Mutating a nanobody against hydroxyacylglutathione hydrolase GloC

The target is hydroxyacylglutathione hydrolase GloC from a Candidatus Acetothermia bacterium.

Target sequence: MVFQVLETPGHTPGSVTFKSGGMLFTGDTLFAGSCGRTDFPGGDWRAMLASLKRLYELPGEFKVYPGHEWTTTLGDERRTNCFMRQALDEA

Starting nanobody, numbered sequentially along the chain: QVQLQESGGGLVQAGGSLRLSCKASGIIFRNYLMTWYRQAPGKERELVALIFPGGGPATVDSVKGRFTISRDNVQNTVYLEMNNLKPEDTAVYYCNAFDLSSRDSYWGQGTQVTVSS

Folding the sequences together gives this model.
């Protein structure tokens, strides 16, 4: 049993994503069709874009478990999430 | 010295409920990613649920809707509330604490959950 913790700042400087097998637990970074807010103290939109791009570029398919709301897949979010698309253009 | 102590396991009939606790000492608990794993006889240890330091609970699909993870940062304890238990939930349940800054990881000793049909 192996896991990785990826640094995915943006919502907070310390935000991370927990990766285990075919699962990503994205906390407050990536949501189905959305991403975490960056307008609170410590938030950073450019960091969020970089983090979303990092997640986009992970090889393979993952089931995505956000910190709240609906689960999704990384494939679906790559295709349809406007913030992930923006991350590719601007990060 | 870091110590994680699981408790709350036991024997329960299918459809029943149990609440597991994992009490931590020797860490700044609020800074830790907390997870529950389980290991059934002859199987590999598998992830069940996790909760980030600031909240953000999640459970794997096989227990979604039946298990709930929560944490109490004052009592330095993470909980796994298990409802509608099934025989396939029979396993030793382990908690794990992962320090997001140091990347150190610690395991508890486990607590047995046995679900009879």
């Amino acid at each position: 049993m192996v896991f990785q913790v990826l640094e995915t700042p943006g919502h907070t400087p310390g935000s991370v994503t927990f990766k285990s097998g075919g699962m990503l637990f994205t906390g407050d970074t990536l949501f189905a069709g959305s991403c975490g807010r960056t307008d609170f103290p410590g938030g950073d939109w450019r960091a969020m874009l970089a983090s979303l791009k990092r997640l986009y570029e992970l090889p393979g398919e993952f089931k995505v478990y956000p910190g709240h709301e609906w689960t999704t897949t990384l494939g679906d979010e790559r295709r349809t999430n406007c913030f992930m698309r923006q991350a590719l253009d601007e990060a | 010295q870091v110590q994680l102590q699981e408790s709350g396991g036991g024997l329960v009939q299918a459809g029943g409920s149990l609440r597991l606790s994992c009490k931590a000492s020797g860490i700044i608990f609020r800074n830790y990613l907390m997870t529950w794993y389980r290991q059934a006889p002859g199987k590999e240890r598998e992830l069940v649920a996790l909760i980030f330091p600031g909240g953000g609970p999640a459970t794997v699909d096989s227990v979604k809707g039946r298990f709930t993870i929560s944490r109490d940062n004052v009592q330095n304890t993470v909980y796994l509330e298990m409802n509608n238990l099934k025989p396939e939930d029979t396993a030793v349940y382990y908690c794990n604490a992962f320090d997001l800054s140091s990347r150190d990881s610690y395991w508890g000793q486990g607590t047995q959950v046995t679900v009879s049909s």

Nothing here is measured in a lab: every structure is computed, and every outcome is judged from the predicted interface.

Under Leu100Phe and Arg103Leu, both in the binder's CDR3 loop, predicted binding is far worse. In the starting design, our incumbent, Leu100 rests on target Val16, while Arg103 lies against target Val5 and hydrogen-bonds to its backbone. The variant cannot be placed reliably on the target. Leucine's side chain cannot make that bond and phenylalanine may be too bulky, but we cannot separate the effects.

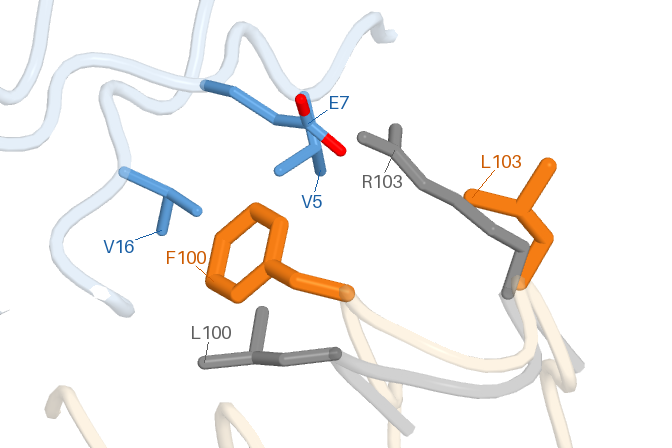
Leu100Phe and Arg103Leu are laid onto the incumbent's pose, with old side chains gray, new ones orange, and target Val5, Glu7 and Val16 blue. These views use one predicted model apiece and draw its polar contacts as dashes; some don't hold up in repeat predictions, and the text doesn't count them.

Next come Phe52Tyr in CDR2 and Asp104Glu in CDR3. Predicted affinity worsens. Binder Phe52 sits on target Val16, Phe25 and Gly27. Tyrosine hydrogen-bonds to the backbone of target Thr26 and Gly27 and touches Gly27 and Gly67, but leaves Val16 and Phe25. Binder Thr35 and Leu50 also lose target Phe18, although binder Phe98 gains it. Position 104 makes no steady contact either way, so the likely reading is that the new hydrogen bonds do not repay the lost hydrophobic packing.

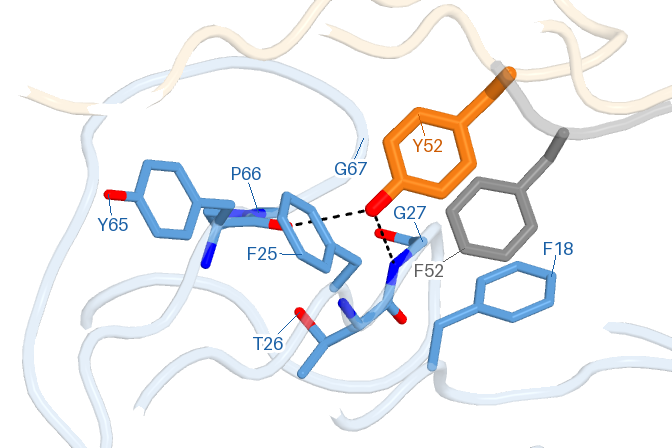
Phe52Tyr is shown with target Phe25, Thr26, Gly27 and Gly67.

The thing to know about Phe52Asn with Gly56Asn, both in CDR2, is that the pair greatly weakens the predicted interaction. No dependable pose emerges. Binder Gly56 only grazes target Gly67 in the incumbent, so suspicion falls mainly on position 52, where a small polar amide is a poor substitute for a ring against target Val16 and Phe25.

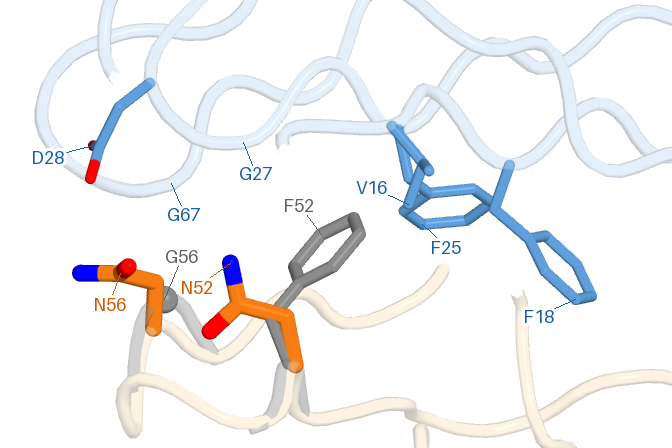
Phe52Asn and Gly56Asn are laid onto the incumbent's pose near target Val16, Phe25 and Gly67.

With Leu50Asp and Thr59Ser in CDR2, the binder's modelled hold loosens sharply. Binder Leu50 lies against target Phe18 and Phe25, whereas binder Thr59 only brushes target Tyr65. The variant has no trustworthy pose, but burying a carboxylate against aromatic rings is costly and is the probable cause.

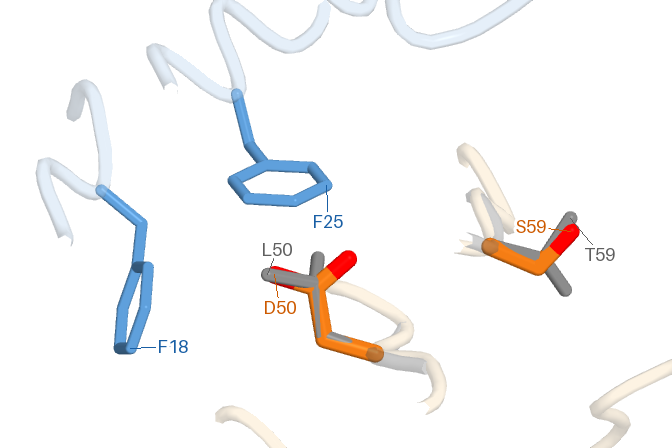
Leu50Asp and Thr59Ser are overlaid on the incumbent's pose beside target Phe18 and Phe25.

Here we examine Thr35Tyr in CDR1 with Leu50Trp in CDR2. Predicted binding is greatly diminished. Both original side chains touch target Phe18, and once they are enlarged no convincing complex forms. Crowding is a reasonable inference: an aromatic patch welcomes more rings only if there is room for them.

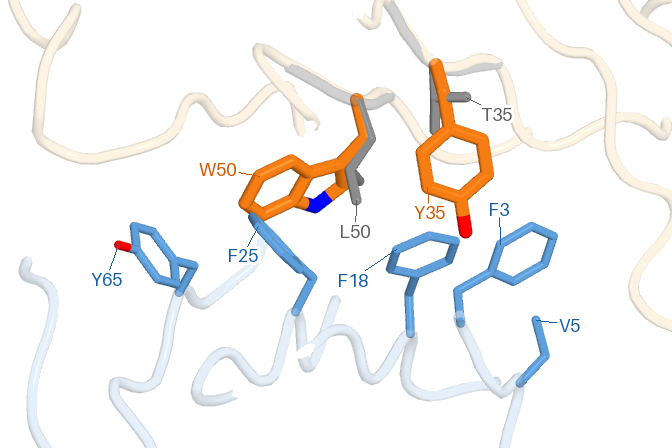
Thr35Tyr and Leu50Trp are laid onto the incumbent's pose near target Phe3, Phe18 and Phe25.

Under Phe52Leu and the CDR3 mutation Ser105Arg, computed binding is far worse, and the starting design remains the incumbent. The variant's placement is uncertain. Leucine keeps position 52 hydrophobic but lacks the flat ring that covers target Val16, Phe25 and Gly27. Shape may therefore matter, though the long, charged arginine could also interfere where serine just reaches target Phe3.

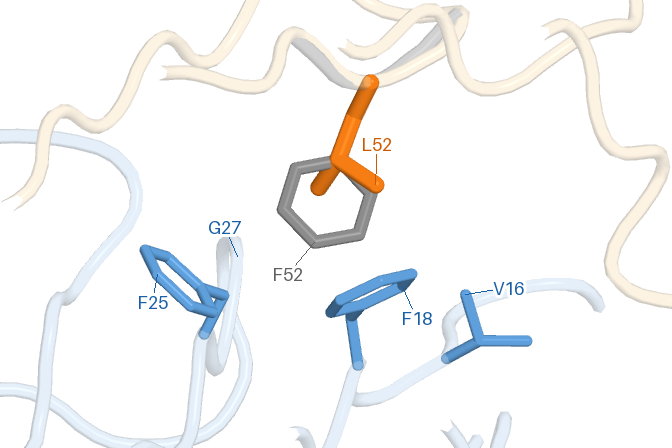
Phe52Leu is overlaid on the incumbent's pose with target Val16, Phe18, Phe25 and Gly27.

Next come Gly56Tyr in CDR2 and Asn96Met in CDR3. Predicted affinity improves. Where glycine hardly meets target Gly67, tyrosine lies against both Asp28 and Gly67. Methionine reaches target Phe3, with which asparagine has no lasting contact, and its flexible nonpolar chain suits an aromatic neighbour. In the binder's framework, Arg45 gains target Met1 and Leu47 gains target Phe18. Either mutation could be responsible, and both pass into the new incumbent.

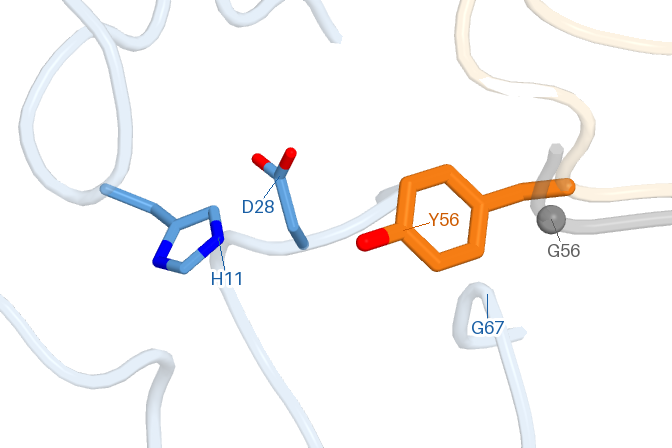
Gly56Tyr is shown with target His11, Asp28 and Gly67.

The thing to know about Tyr56Ser with Ser105Val is that the pair strengthens the modelled interaction. Binder Ser56 keeps target Gly67 but gives up Asp28, and binder Val105 only skims target Phe3, as serine does. These contacts do not explain the gain, though they show that a ring at 56 is not essential. Both mutations are carried forward alongside Met96.

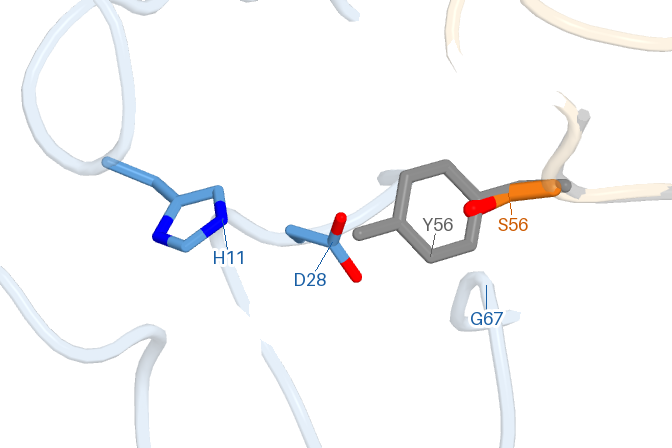
Tyr56Ser is shown beside target His11, Asp28 and Gly67.

With Leu50Ile, Phe52Asp and Ala58Thr, the binder's predicted hold loosens greatly. In the incumbent, each of these CDR2 positions touches target Phe25; the variant finds no reliable pose. Putting a charge in place of the Phe52 ring is the harshest chemical change and the likeliest cause, but the milder mutations cannot be judged separately.

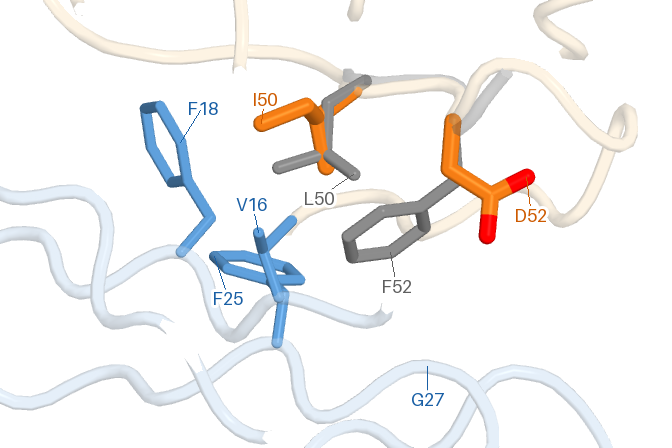
Phe52Asp and Leu50Ile are laid onto the incumbent's pose near target Val16, Phe18 and Phe25.

Here we examine Pro53Ser in CDR2 with Met96Asn and Val105Ala in CDR3. Expected binding is much diminished. Binder position 96 loses its packing against target Phe3, and position 105 loses its faint touch on the same ring, which suggests that covering Phe3 is valuable. Binder position 53 has no steady contact either way, although removing proline might loosen the loop.

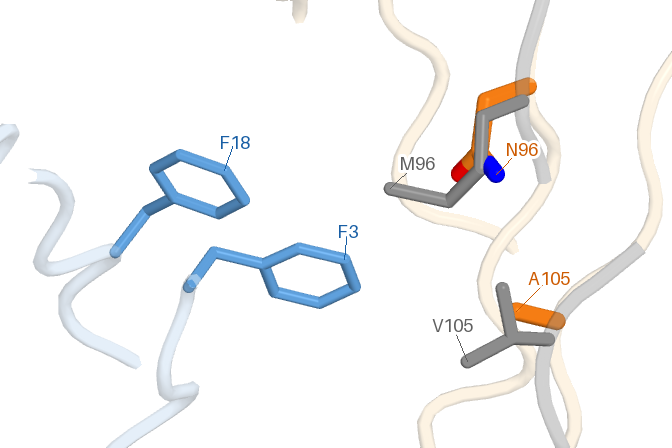
Met96Asn and Val105Ala are shown with target Phe3 and Phe18.

Under Leu50Ile, Ser56Tyr and Ala58Asn, predicted binding is better. Isoleucine keeps leucine's contacts with target Phe18 and Phe25, and tyrosine regains target Asp28. Asparagine retains alanine's contact with target Phe25, adds Tyr65 and hydrogen-bonds to the backbone of Pro66. Because an earlier variant improves while losing binder Tyr56, Asn58 is an attractive explanation, adding a polar bond without surrendering packing, but it is not tested alone. All three mutations join the incumbent.

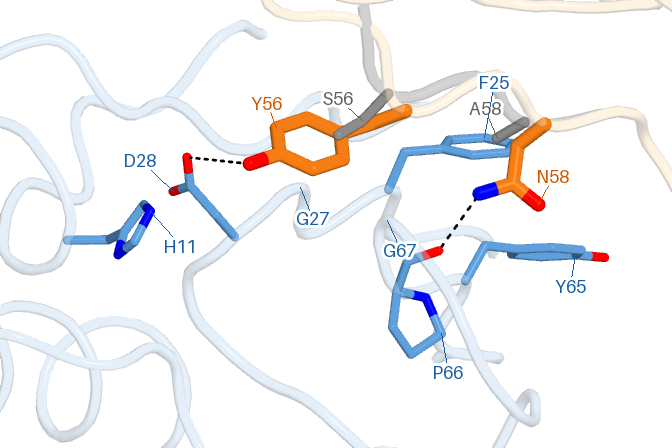
Ser56Tyr and Ala58Asn are shown with target Phe25, Asp28, Tyr65, Pro66 and Gly67.

Next come Phe52Gln, Phe98Glu and Arg103Phe. Computed affinity worsens severely. The incumbent uses Phe52 against target Val16, Phe25 and Gly27, Phe98 in CDR3 against target Phe3 and Val5, and Arg103 to bond with the target's Val5 backbone. No credible pose remains, plausibly because polar groups replace both rings just as the arginine's hydrogen-bond donors disappear.

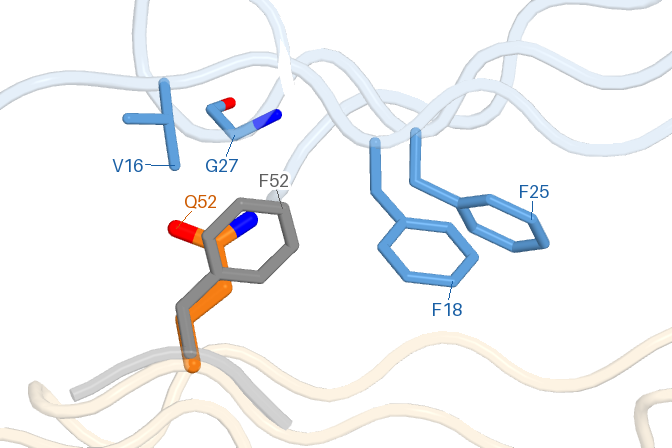
Phe52Gln is overlaid on the incumbent's pose with target Val16, Phe18, Phe25 and Gly27.

The thing to know about Tyr56Trp with Arg103Leu is that the pair greatly weakens the predicted interaction. Tryptophan still meets target Asp28 and Gly67, but leucine loses the bond to target Val5 and makes no steady contact. Binder Arg45 and Trp107 leave target Met1, and binder Asp61 stops packing against target Tyr65. New contacts, from binder Tyr37 to target Val2 and binder Met96 to target Phe18, evidently do not compensate. The lost hydrogen bond may matter, as may a shift caused by the larger ring.

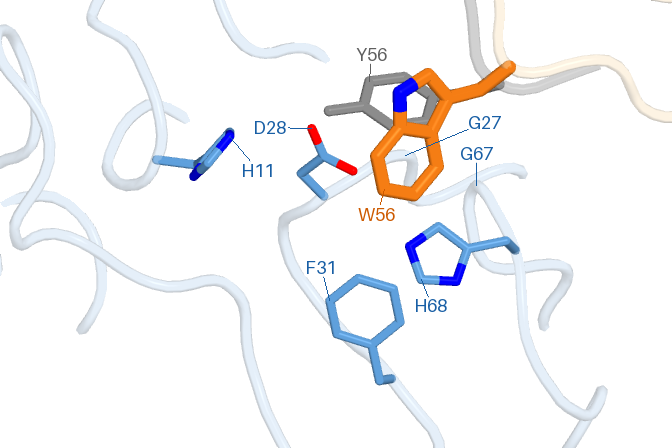
Tyr56Trp is shown with target His11, Asp28, Phe31, Gly67 and His68.

With Tyr56Phe and Pro57Val in CDR2, the binder's modelled hold loosens. Phenylalanine keeps target Asp28 and Gly67 and adds His68, while binder position 57 still only grazes target Gly67. The binder's framework gains contacts with target Phe18, Ser20 and Met23, but its Arg45 and Asp61 lose their packing on target Met1 and Tyr65, respectively. This mixed picture gives no clear cause; the missing hydroxyl or the loss of proline's rigidity could each contribute.

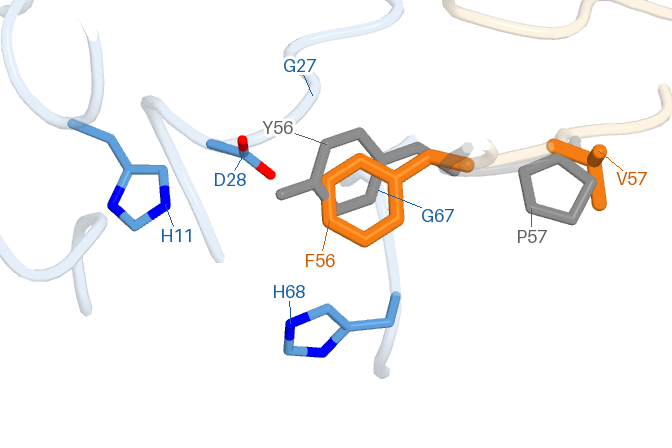
Tyr56Phe and Pro57Val are shown with target Asp28, Gly67 and His68.

Here we examine Tyr56Asn with Asn58Gln. Predicted binding is diminished. Binder Asn56 keeps target Gly67 but loses Asp28, while binder Gln58 preserves the contacts with target Phe25, Tyr65 and the Pro66 backbone. Losing Asp28 is an incomplete explanation, since the favorable Ser56 variant loses it too. Perhaps the longer glutamine makes the same bond at a greater conformational cost.

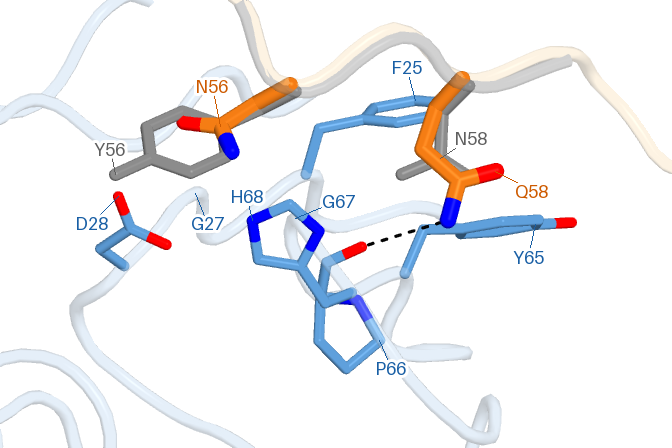
Tyr56Asn and Asn58Gln are shown with target Phe25, Asp28, Tyr65, Pro66 and Gly67.

Under Thr35Asp, Phe52Gly and Thr59Leu, expected binding is far worse. The binder has no well-defined position on the target. Glycine removes the side chain covering target Val16 and Phe25, and aspartate would bring a charge beside target Phe18. Either could be damaging, while the effect of leucine near target Tyr65 is unknown.

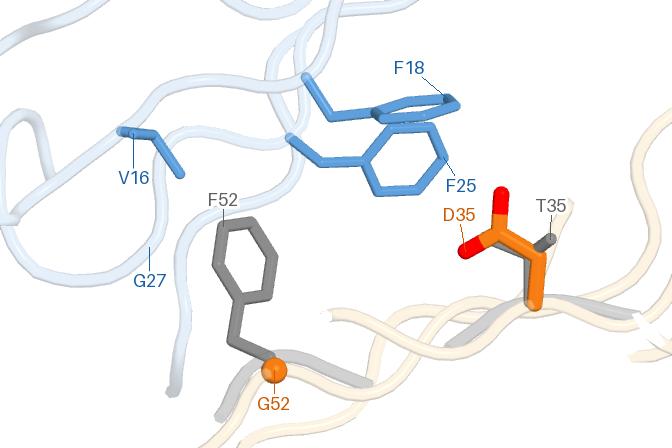
Phe52Gly and Thr35Asp are laid onto the incumbent's pose near target Val16, Phe18 and Phe25.

Next come Ile50Leu, Asn58Gly and Phe98Lys. Predicted affinity falls steeply, and no reliable complex is found. Leucine at binder position 50 serves in earlier incumbents, so it is the least likely culprit. More plausibly, glycine forfeits asparagine's contacts around target Pro66, and lysine puts a charge where a ring covers target Phe3 and Val5.

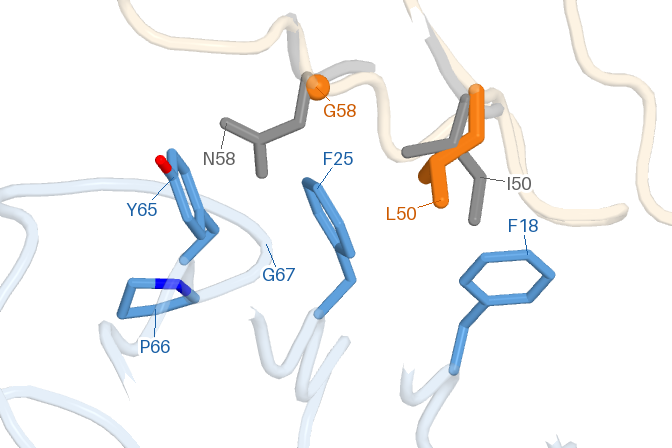
Asn58Gly and Ile50Leu are overlaid on the incumbent's pose with target Phe18, Phe25, Tyr65 and Pro66.

The thing to know about Phe52His with Tyr56Gly is that the pair greatly weakens the computed interaction. Histidine keeps target Val16, Phe25 and Gly27 and even hydrogen-bonds to the Val16 backbone, while glycine loses target Asp28 and scarcely reaches Gly67. Burying a more polar ring may cost more than its bond returns, and the lost packing at binder position 56 may add to the penalty.

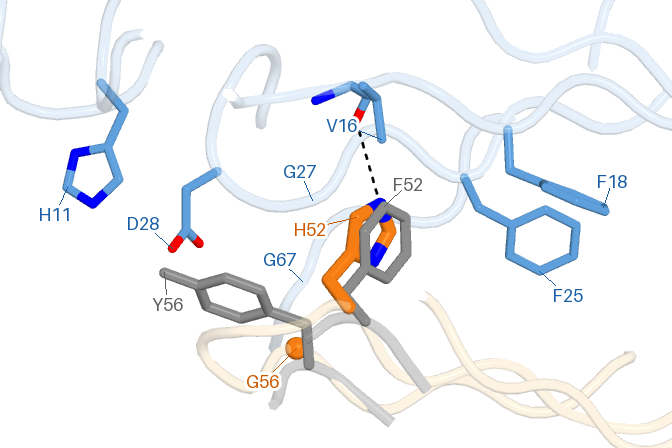
Phe52His and Tyr56Gly are shown with target Val16, Phe25, Gly27, Asp28 and Gly67.

The best design overall is the incumbent carrying Leu50Ile, Gly56Tyr, Ala58Asn, Asn96Met and Ser105Val. It is predicted to bind far better than the starting nanobody, and its interface is modelled with confidence.

Final sequence: QVQLQESGGGLVQAGGSLRLSCKASGIIFRNYLMTWYRQAPGKERELVAIIFPGGYPNTVDSVKGRFTISRDNVQNTVYLEMNNLKPEDTAVYYCMAFDLSSRDVYWGQGTQVTVSS

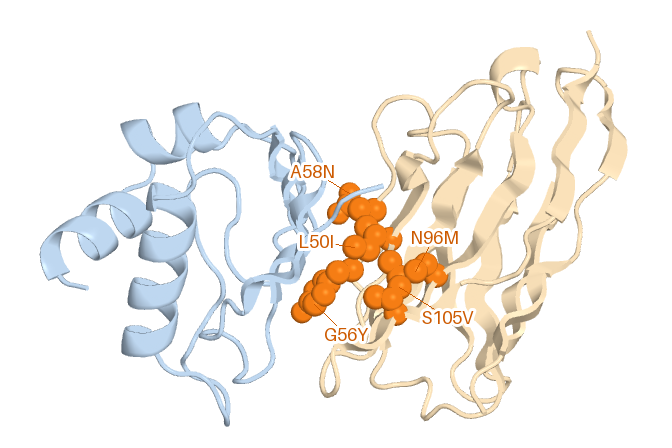
The whole final complex is shown with the target pale blue, the binder pale orange, and side chains that differ from the start as orange spheres.

The predictions favor a binder that covers the target's hydrophobic surface with closely fitting, largely nonpolar side chains. Binder Phe52 belongs over target Val16, Phe25 and Gly27: every variant replacing it fares worse, although each carries other mutations too. Isoleucine or leucine at binder position 50 suits target Phe18 and Phe25, with the small Thr35 beside it. In CDR3, the favored designs cover target Phe3 with Met96, Phe98 and Val105, and keep Leu100 on target Val16.

Around this core, the predictions favor polar bonds that leave the packing intact: binder Asn58 to the target's Pro66 backbone, binder Arg103 to the target's Val5 backbone, and binder Asp61, never mutated here, to target Lys63 and Tyr65. Binder position 56 accepts tyrosine or serine against target Gly67. Since mutations always come in groups, the warnings remain inferences: avoid charges at binder positions 35, 50, 52 and 98, large rings at 35 and 50 together, the removal of Arg103, and hydrogen bonds bought at the expense of hydrophobic fit.